Reading a minibinder's interface with FlgA

The surface covered by this binder lay near the C-terminus of FlgA, the flagella basal body P-ring formation protein of Colwellia. It consisted mostly of strands bearing hydrophobic side chains, together with a polar, positively charged stretch that ran from a loop into a strand. The binder was a helical miniprotein of 89 residues. All structures and outcomes here were computed rather than measured, with each mutation's effect inferred from how a structure predictor rated the interface.

Target sequence: MRHINVFFIFLLLLLIEQKSATATELDSTFIEDFAHTYLTEQYPSTEEEKVRVSVAELDPRIKIKPCNIPLTANIPEKNNSINVNIKISCDESTPWQIYLSAKVEITKAIFIAKKTILKGERLDENNVELAYIATNRIRGSKLTDEAIVFGAKAKRRIGQGRAINKRSICLICKGDVVTIIAASDSFSIKTRGIALSSGNINEQIRIENSRSEKVITARVKTINQVEINL

Starting binder: SEAAELLEVMFYLLDFKTDLDHAKNDAQRKAALQEFIRNLESIATTDFTHRLIAFLKRKLDEGEYVIAERQAVKKFSKENKAVKARQAQ

Predicted structure:
């Protein structure tokens, strides 16, 4: 049996080399680092969302079996939970698996009150700041867009450290005097109005046209300006 | 002046647009166009405003109220450019 004889000689050569190479038998730290690297690749950070991966420590007394082929990893049931279980497998002839627990924490920048903001006070970089908050702790419509926040007025007192939300601010508030920009592709005119409702940038609000006394629906453009398409 | 009249036409056009946006049926759209025509008639002295009124009356007869608004904007835009060009001389 020519294959058996070649296999026996090749196995003897492998045994000699294996006695001098023991890196795959070392410790739990190697497995933990492999899992961490895998998760970092599966959950990459972006400019908008920062990802932090932490892998639970294995018991250092656990003996890790050797693996003569590259380890593989998968997430048996990938879901939107911050808690994940990772299966690391050695798929050689006597296979083995190890399961590790990990946390994948995704944070998002949201605006918070840098200091207490009083009713009617405009929001700017002196009284709001970005804070990175875990996405699973964000409730409701928290504001991440500078264009929505800066220049708006607080509808009510906003305490220091509180997240800024849409319902607590208005870029144009009820009773405000506004410029109505009536526009088409090639021209525009300006007239005056009074806001009948409050709104934030790009929201539609009701305006009383001061010239005609008719009520228009117009889009909030910027501070004191609304726009309607002709 | 023709520029002053054109500005008045534009304010009435905004009012017409407003009425069309609130209209719930064709009877209301018809009434909005009729009001726009009456307002233009009250100020018409230029050839443009007279031509616009004639056009709008045709659209009224045809029952094309939304098209009337769209085309009125286009006709105004064209005339506004022409008036600005004459005044730059």
């Amino acid at each position: 049996m020519r294959h058996i004889n070649v296999f026996f000689i090749f196995l003897l050569l492998l045994l000699i080399e294996q006695k001098s190479a023991t890196a795959t038998e070392l410790d739990s730290t190697f497995i933990e680092d492999f899992a961490h690297t895998y998760l970092t690749e599966q959950y990459p950070s972006t400019e908008e969302e920062k990802v932090r991966v932490s892998v639970a420590e294995l018991d250092p007394r656990i003996k890790i079996k050797p693996c003569n082929i590259p380890l593989t990893a998968n997430i048996p049931e990938k879901n939107n939970s911050i808690n994940v279980n990772i299966k690391i497998s050695c798929d050689e002839s006597t296979p083995w698996q190890i399961y590790l627990s990990a946390k994948v924490e995704i944070t998002k920048a949201i605006f918070i009150a840098k200091k207490t903001i009083l009713k009617g006070e405009r929001l700017d970089e002196n009284n709001v700041e970005l804070a990175y908050i875990a996405t699973n702790r964000i409730r409701g419509s928290k504001l991440t867009d500078e264009a929505i926040v800066f220049g708006a007025k607080a509808k009510r007192r906003i305490g220091q450290g509180r997240a800024i939300n849409k319902r607590s601010i208005c870029l144009i508030c009820k009773g405000d005097v506004v410029t109505i920009i009536a526009a088409s592709d090639s021209f525009s005119i300006k007239t005056r109005g009074i806001a009948l409702s409050s709104g934030n940038i790009n929201e539609q609000i009701r305006i009383e046209n001061s010239r005609s006394e008719k009520v228009i629906t117009a889009r909030v453009k910027t501070i004191n300006q609304v726009e309607i398409n002709l | 002046s023709e520029a002053a009249e054109l500005l008045e036409v534009m304010f009435y056009l905004l009012d017409f647009k407003t009425d069309l946006d609130h209209a719930k049926n064709d009877a209301q759209r018809k009434a909005a166009l009729q009001e726009f025509i009456r307002n233009l008639e009250s100020i018409a002295t230029t050839d443009f405003t007279h031509r616009l009124i004639a056009f709008l009356k045709r659209k009224l007869d045809e029952g094309e109220y939304v098209i009337a608004e769209r085309q009125a904007v286009k006709k105004f835009s064209k005339e506004n450019k022409a008036v600005k060009a004459r005044q730059a001389q």

Binder helix 1 supplied most of the starting interface. Its M10, F11 and L14 covered a hydrophobic patch formed by target A182, F187, I189 and L230, while its E8, D15 and D19 faced target R211, S212 and K214. From helix 4, binder V73, F76 and S77 gathered around target F187. Each round mutated the best design so far, called the parent, and was judged against it.

Round 1 combined E8W and M10L in helix 1. E8 had formed a salt bridge with target R211, and M10 had rested on target F187 and I189. The variant was expected to be a stronger binder and became the parent. W8 lay against R211, and L10 kept the methionine's partners. An indole ring can pair favorably with arginine, and leucine has less flexibility to lose on burial than methionine, so either mutation could have been responsible.

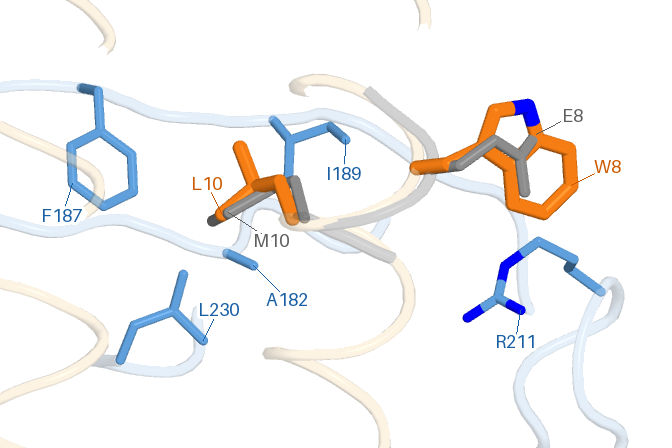
E8W and M10L are shown with target A182, F187, I189, R211 and L230, with old side chains in gray, new ones in orange and target residues in blue. Here and below, any dashes link polar atoms that lie close in one sampled model; the description keeps to bonds found in a majority of the models.

Round 2 tested L7W, at a helix 1 leucine that leaned on target I189. This was expected to hurt, and the parent was kept. W7 still met I189, so the contacts did not explain the decline, although the large ring may have fitted the space less comfortably.

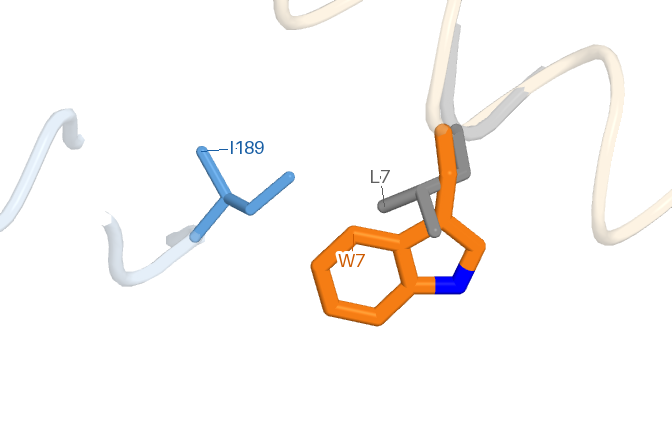
L7W is shown beside target I189.

Round 3 made D19F and D21E in helix 1. D19 had lain against target K214 and formed a salt bridge with it, whereas D21 only grazed target I228. The result was expected to be a far weaker binder and was set aside. It could not be placed reliably on the target, leaving its contacts unknown. Losing the charge partner of K214 was a plausible cause, but D21E could not be excluded.

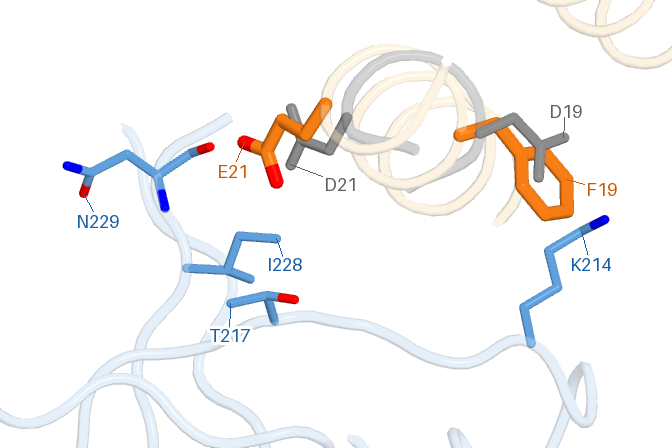
D19F and D21E are laid onto the parent's pose near target K214, T217, I228 and N229.

Round 4 moved to helix 4 with E69Y, where the glutamate had just brushed target L230. The mutation was expected to help and was carried forward. Y69 was likewise in only marginal contact with L230, but binder K17 gained contact with target I228, while binder V73 lost contact with L230. The benefit may have come indirectly, through a small shift in how the helices sat, since the tyrosine's own contact did not account for it.

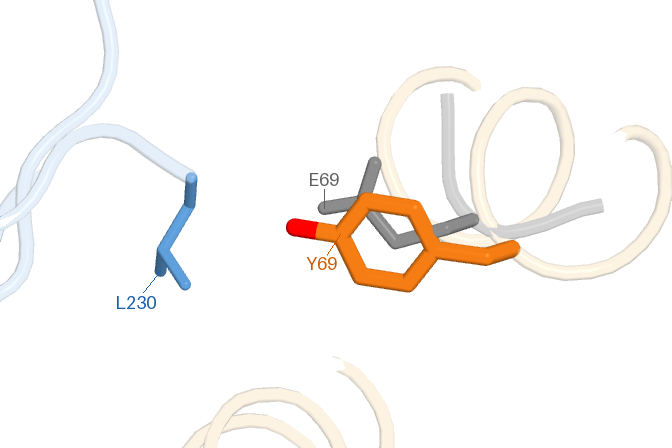
E69Y is shown beside target L230.

Round 5 introduced K81H, at a helix 4 lysine that scarcely reached target S186. A much weaker binder was expected, so K81 stayed. The prediction gave no dependable arrangement for the complex, and so slight an original contact offered no explanation. A position at the margin of an interface is not necessarily free to change.

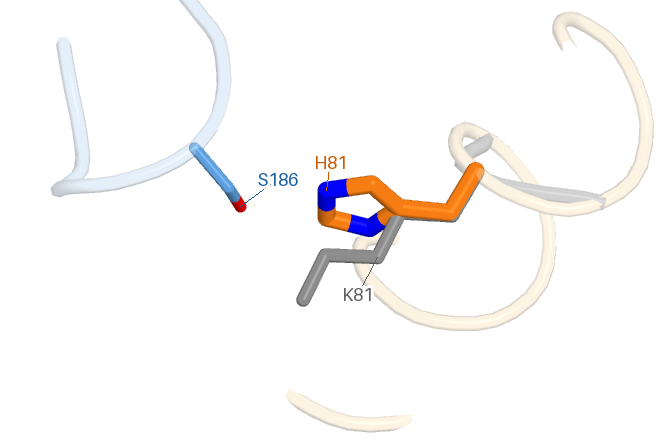
K81H is laid onto the parent's pose next to target S186.

Round 6 paired W8E with K17L. W8 had rested against target R211, and K17 had stretched across target I228, N229 and L230. Together they were expected to hurt badly, and neither was kept. E8 recovered its salt bridge with R211, yet that arginine lost a backbone hydrogen bond with binder F11 and a salt bridge with binder D15. L17 retained I228 and L230 but not N229. Either site could have contributed, and restoring one salt bridge evidently did not guarantee a better network around R211.

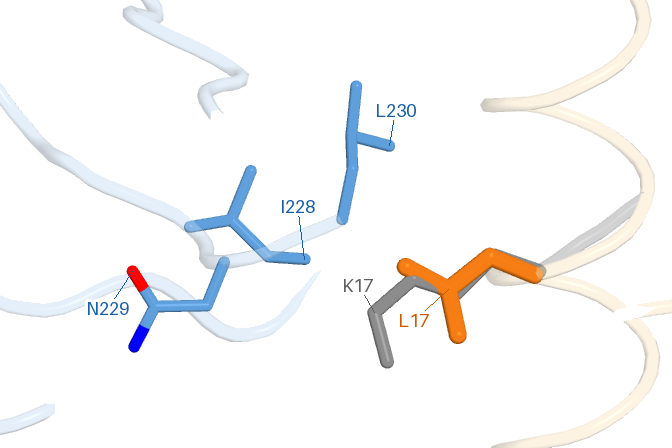
K17L is shown with target I228, N229 and L230.

In round 7, D19G came with N80S. D19 had been paired with target K214, and N80, in helix 4, had lightly touched target S186 and F187. This variant was expected to bind far more weakly and was dropped. No trustworthy pose emerged. Glycine both removes the charge and tends to destabilize a helix, which made D19G the likelier cause, though it was not tested alone.

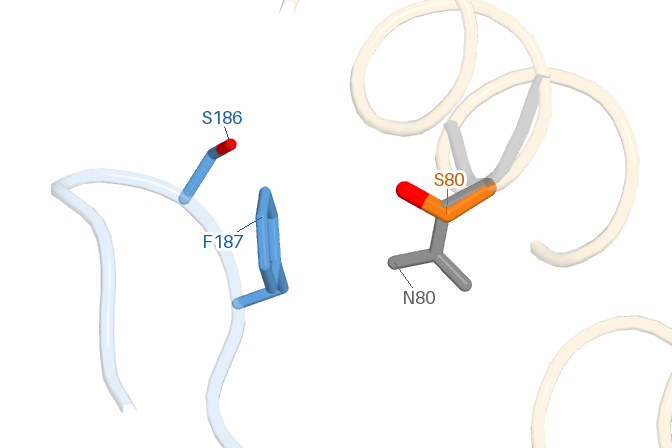
N80S is laid onto the parent's pose near target S186 and F187.

Round 8 tried K17E and S77M. K17 had covered target I228 through L230, while S77 had hydrogen-bonded to target S186 and sat against F187. The pair was expected to hurt greatly, leaving the parent unchanged. The binder's placement became uncertain. Reversing the charge near the target's C-terminus might have been unfavorable, or methionine might have crowded a site suited to a small residue.

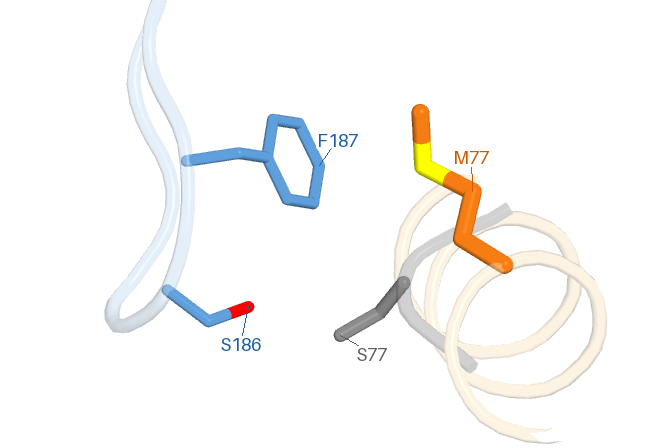
S77M is laid onto the parent's pose beside target S186 and F187.

Round 9 combined K17W and D19Q, replacing the lysine on target I228 through L230 and the aspartate on target K214. The expectation was a far weaker binder, and it was discarded. Its contacts could not be read with confidence. Neutral glutamine cannot form a salt bridge, and the shared outcome with phenylalanine and glycine suggested that the charge of D19 mattered, although each replacement had a companion mutation.

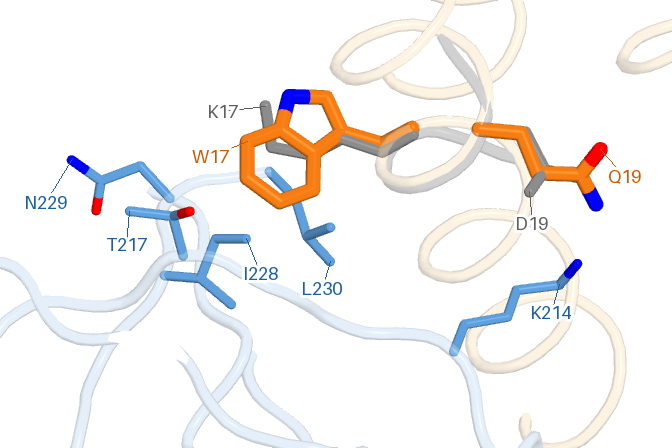
K17W and D19Q are laid onto the parent's pose with target K214, T217, I228, N229 and L230.

Round 10 made L10V and F11L. L10 had contacted target F187 and I189, and F11 had lain on target I189 and R211, with a backbone hydrogen bond to the latter. These mutations were expected to help, and both entered the parent. V10 kept I189 but gave up F187, while L11 preserved the interactions with R211 and gave up I189. Lost contacts did not explain a gain, but smaller side chains may have let the helix settle more easily against the strands.

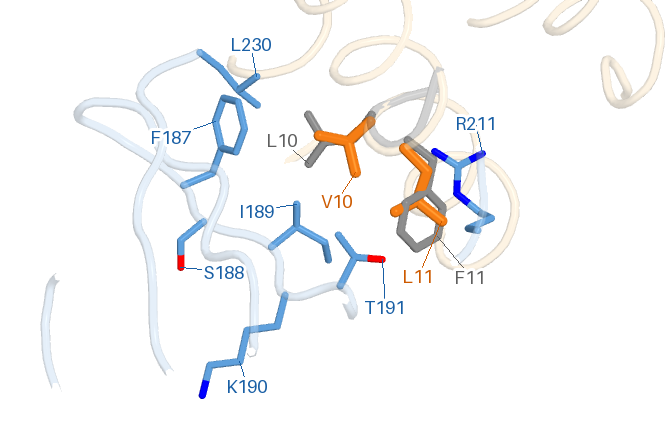
L10V and F11L are shown with target F187 through T191, R211 and L230.

Round 11 tested W8Q with S77G. W8 had leaned on target R211, and S77 had engaged target S186 and F187. Predicted binding was about the same, so the parent stood. Q8 found no lasting partner, and G77 only skimmed S186 and F187. Binder L11 gained target T191, while E35 in binder helix 2 lost a salt bridge to target K214. Neither the tryptophan nor the serine hydroxyl appeared essential in this background.

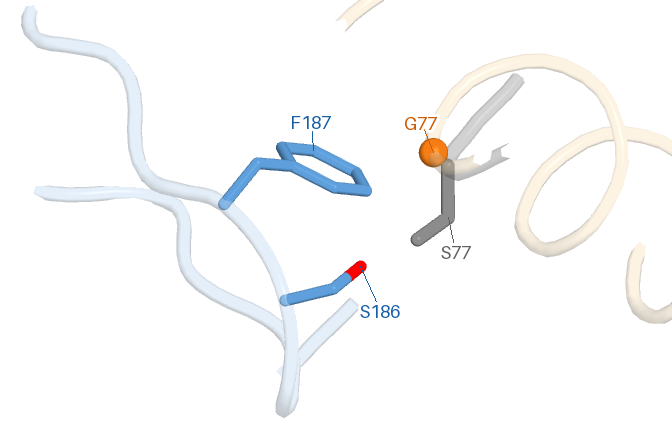
S77G is shown with target S186 and F187.

Round 12 brought K17Y and F76L. K17 had spanned target I228 through L230, and F76 had rested on target F187. The pair was expected neither to help nor to hurt and was not adopted. Y17 held I228 and L230, and L76 still met F187. Binder L13 and N80 gained packing against F187, N80 also hydrogen-bonded to the backbone of target S186, and binder L14 lost L230. Gains and losses may have balanced. Lysine was thus not indispensable at position 17, a caution against blaming the earlier declines simply on its removal.

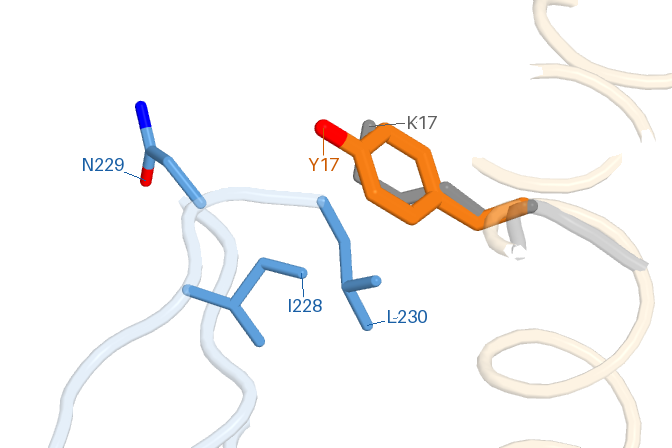
K17Y is shown with target I228, N229 and L230.

In round 13, the mutations were L7V and S77A. L7 had touched target I189, and S77 had bonded to target S186 while touching F187. Expected binding hardly differed, and the parent remained. V7 kept I189, and A77 kept F187 without the hydrogen bond. Taken with the glycine variant, this suggested that small size mattered more than hydrogen bonding at position 77.

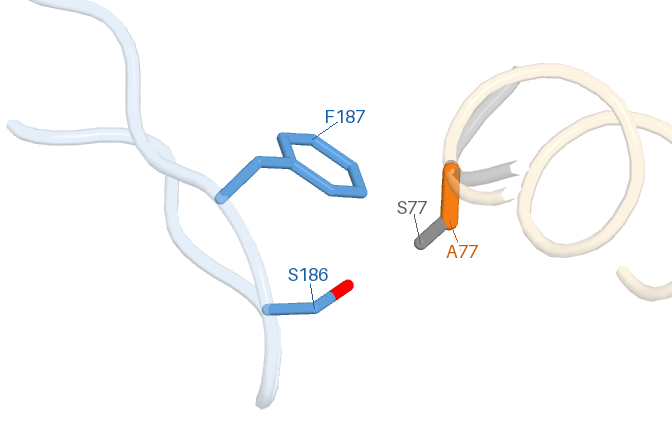
S77A is shown with target S186 and F187.

Round 14 examined F76I alone, at the helix 4 ring lying against target F187. The variant was expected to be a comparable binder, and F76 was retained. I76 maintained the contact, as leucine had, implying that hydrophobic bulk sufficed here without an aromatic ring.

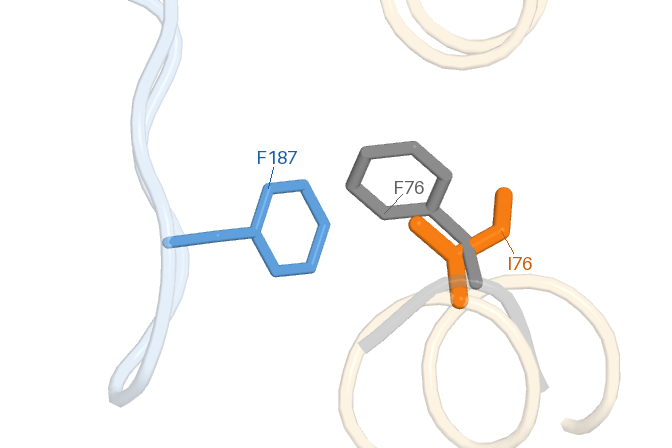
F76I is shown beside target F187.

Round 15 joined V10G and L11Y. V10 had sat on target I189, and L11 had met target R211 through packing and a backbone hydrogen bond. No appreciable change in binding was expected, and the parent was kept. G10 hardly reached I189, but Y11 covered target I189 and T191 while retaining the R211 interactions. Binder F76 also reached I189, and binder L14 lost target L230. The aromatic residues may have compensated for the missing valine side chain.

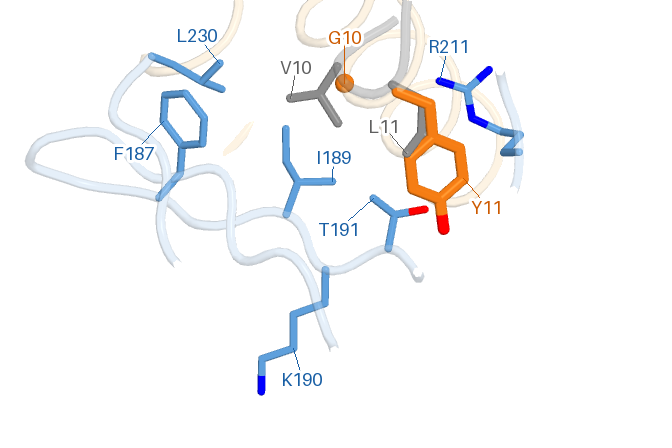
V10G and L11Y are shown with target F187, I189, K190, T191, R211 and L230.

Round 16 made L11D and H22W. L11 had lain against target R211, and H22 had touched target V215 and hydrogen-bonded to its backbone. The combination was expected to hurt severely and was rejected. D11 made hydrogen bonds with target T191 and N209 and a salt bridge with R211, but W22 had no stable partner. Binder Y12 gained target S212, and binder D15 gained N209 but lost its salt bridge to R211. Binder T18 and D19 no longer packed against target K214. The new polar contacts may not have repaid the cost of burying a carboxylate, losing the histidine's hold, or both.

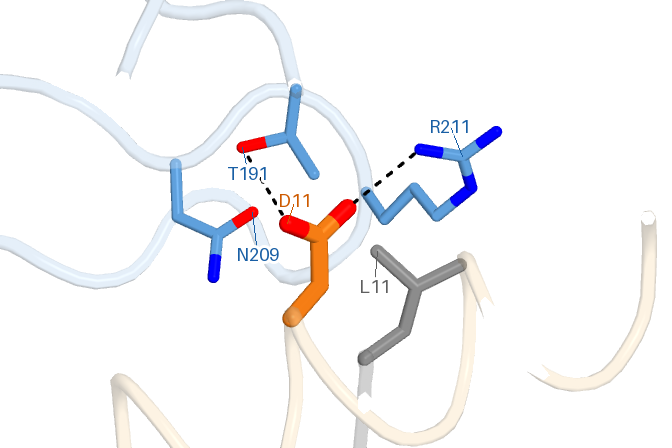
L11D is shown with target T191, N209 and R211.

The best design overall was the parent established in round 10. It differed from the start by E8W, M10V, F11L and E69Y, had a confidently modelled interface, and was expected to be a far stronger binder than the starting design.

Final binder: SEAAELLWVVLYLLDFKTDLDHAKNDAQRKAALQEFIRNLESIATTDFTHRLIAFLKRKLDEGEYVIAYRQAVKKFSKENKAVKARQAQ

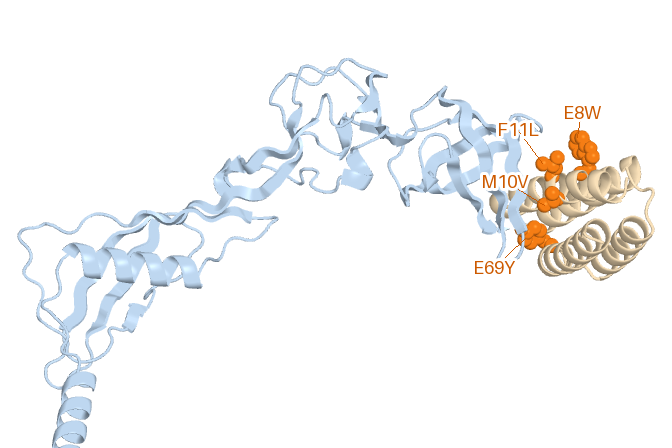
The whole final complex is shown with the target in pale blue, the binder in pale orange and the side chains that differ from the start as orange spheres.

For this face of FlgA, the predictions favored hydrophobic cover over target A182, F187, I189, I228 and L230, supplied mainly by binder positions 7, 10, 14, 73 and 76. Moderate aliphatic side chains suited positions 7, 10 and 11, though glycine at 10 with tyrosine at 11 did about as well. Position 76 accepted aromatic or aliphatic residues, position 77 accepted small ones, and tyrosine was preferred to glutamate at 69. Tryptophan at 8 and lysine at 17 belonged to the best design but appeared replaceable in some combinations.

Along the polar stretch, the favored design placed binder D15, D19 and E35 against target R211 and K214, and binder H22 against the backbone of target V215. The predictions argued directly against tryptophan at 7 and histidine at 81. With less certainty, because the mutations came in pairs, they also disfavored removing the acid at 19, putting an acid at 11 or 17, placing methionine at 77, and exchanging H22 for tryptophan.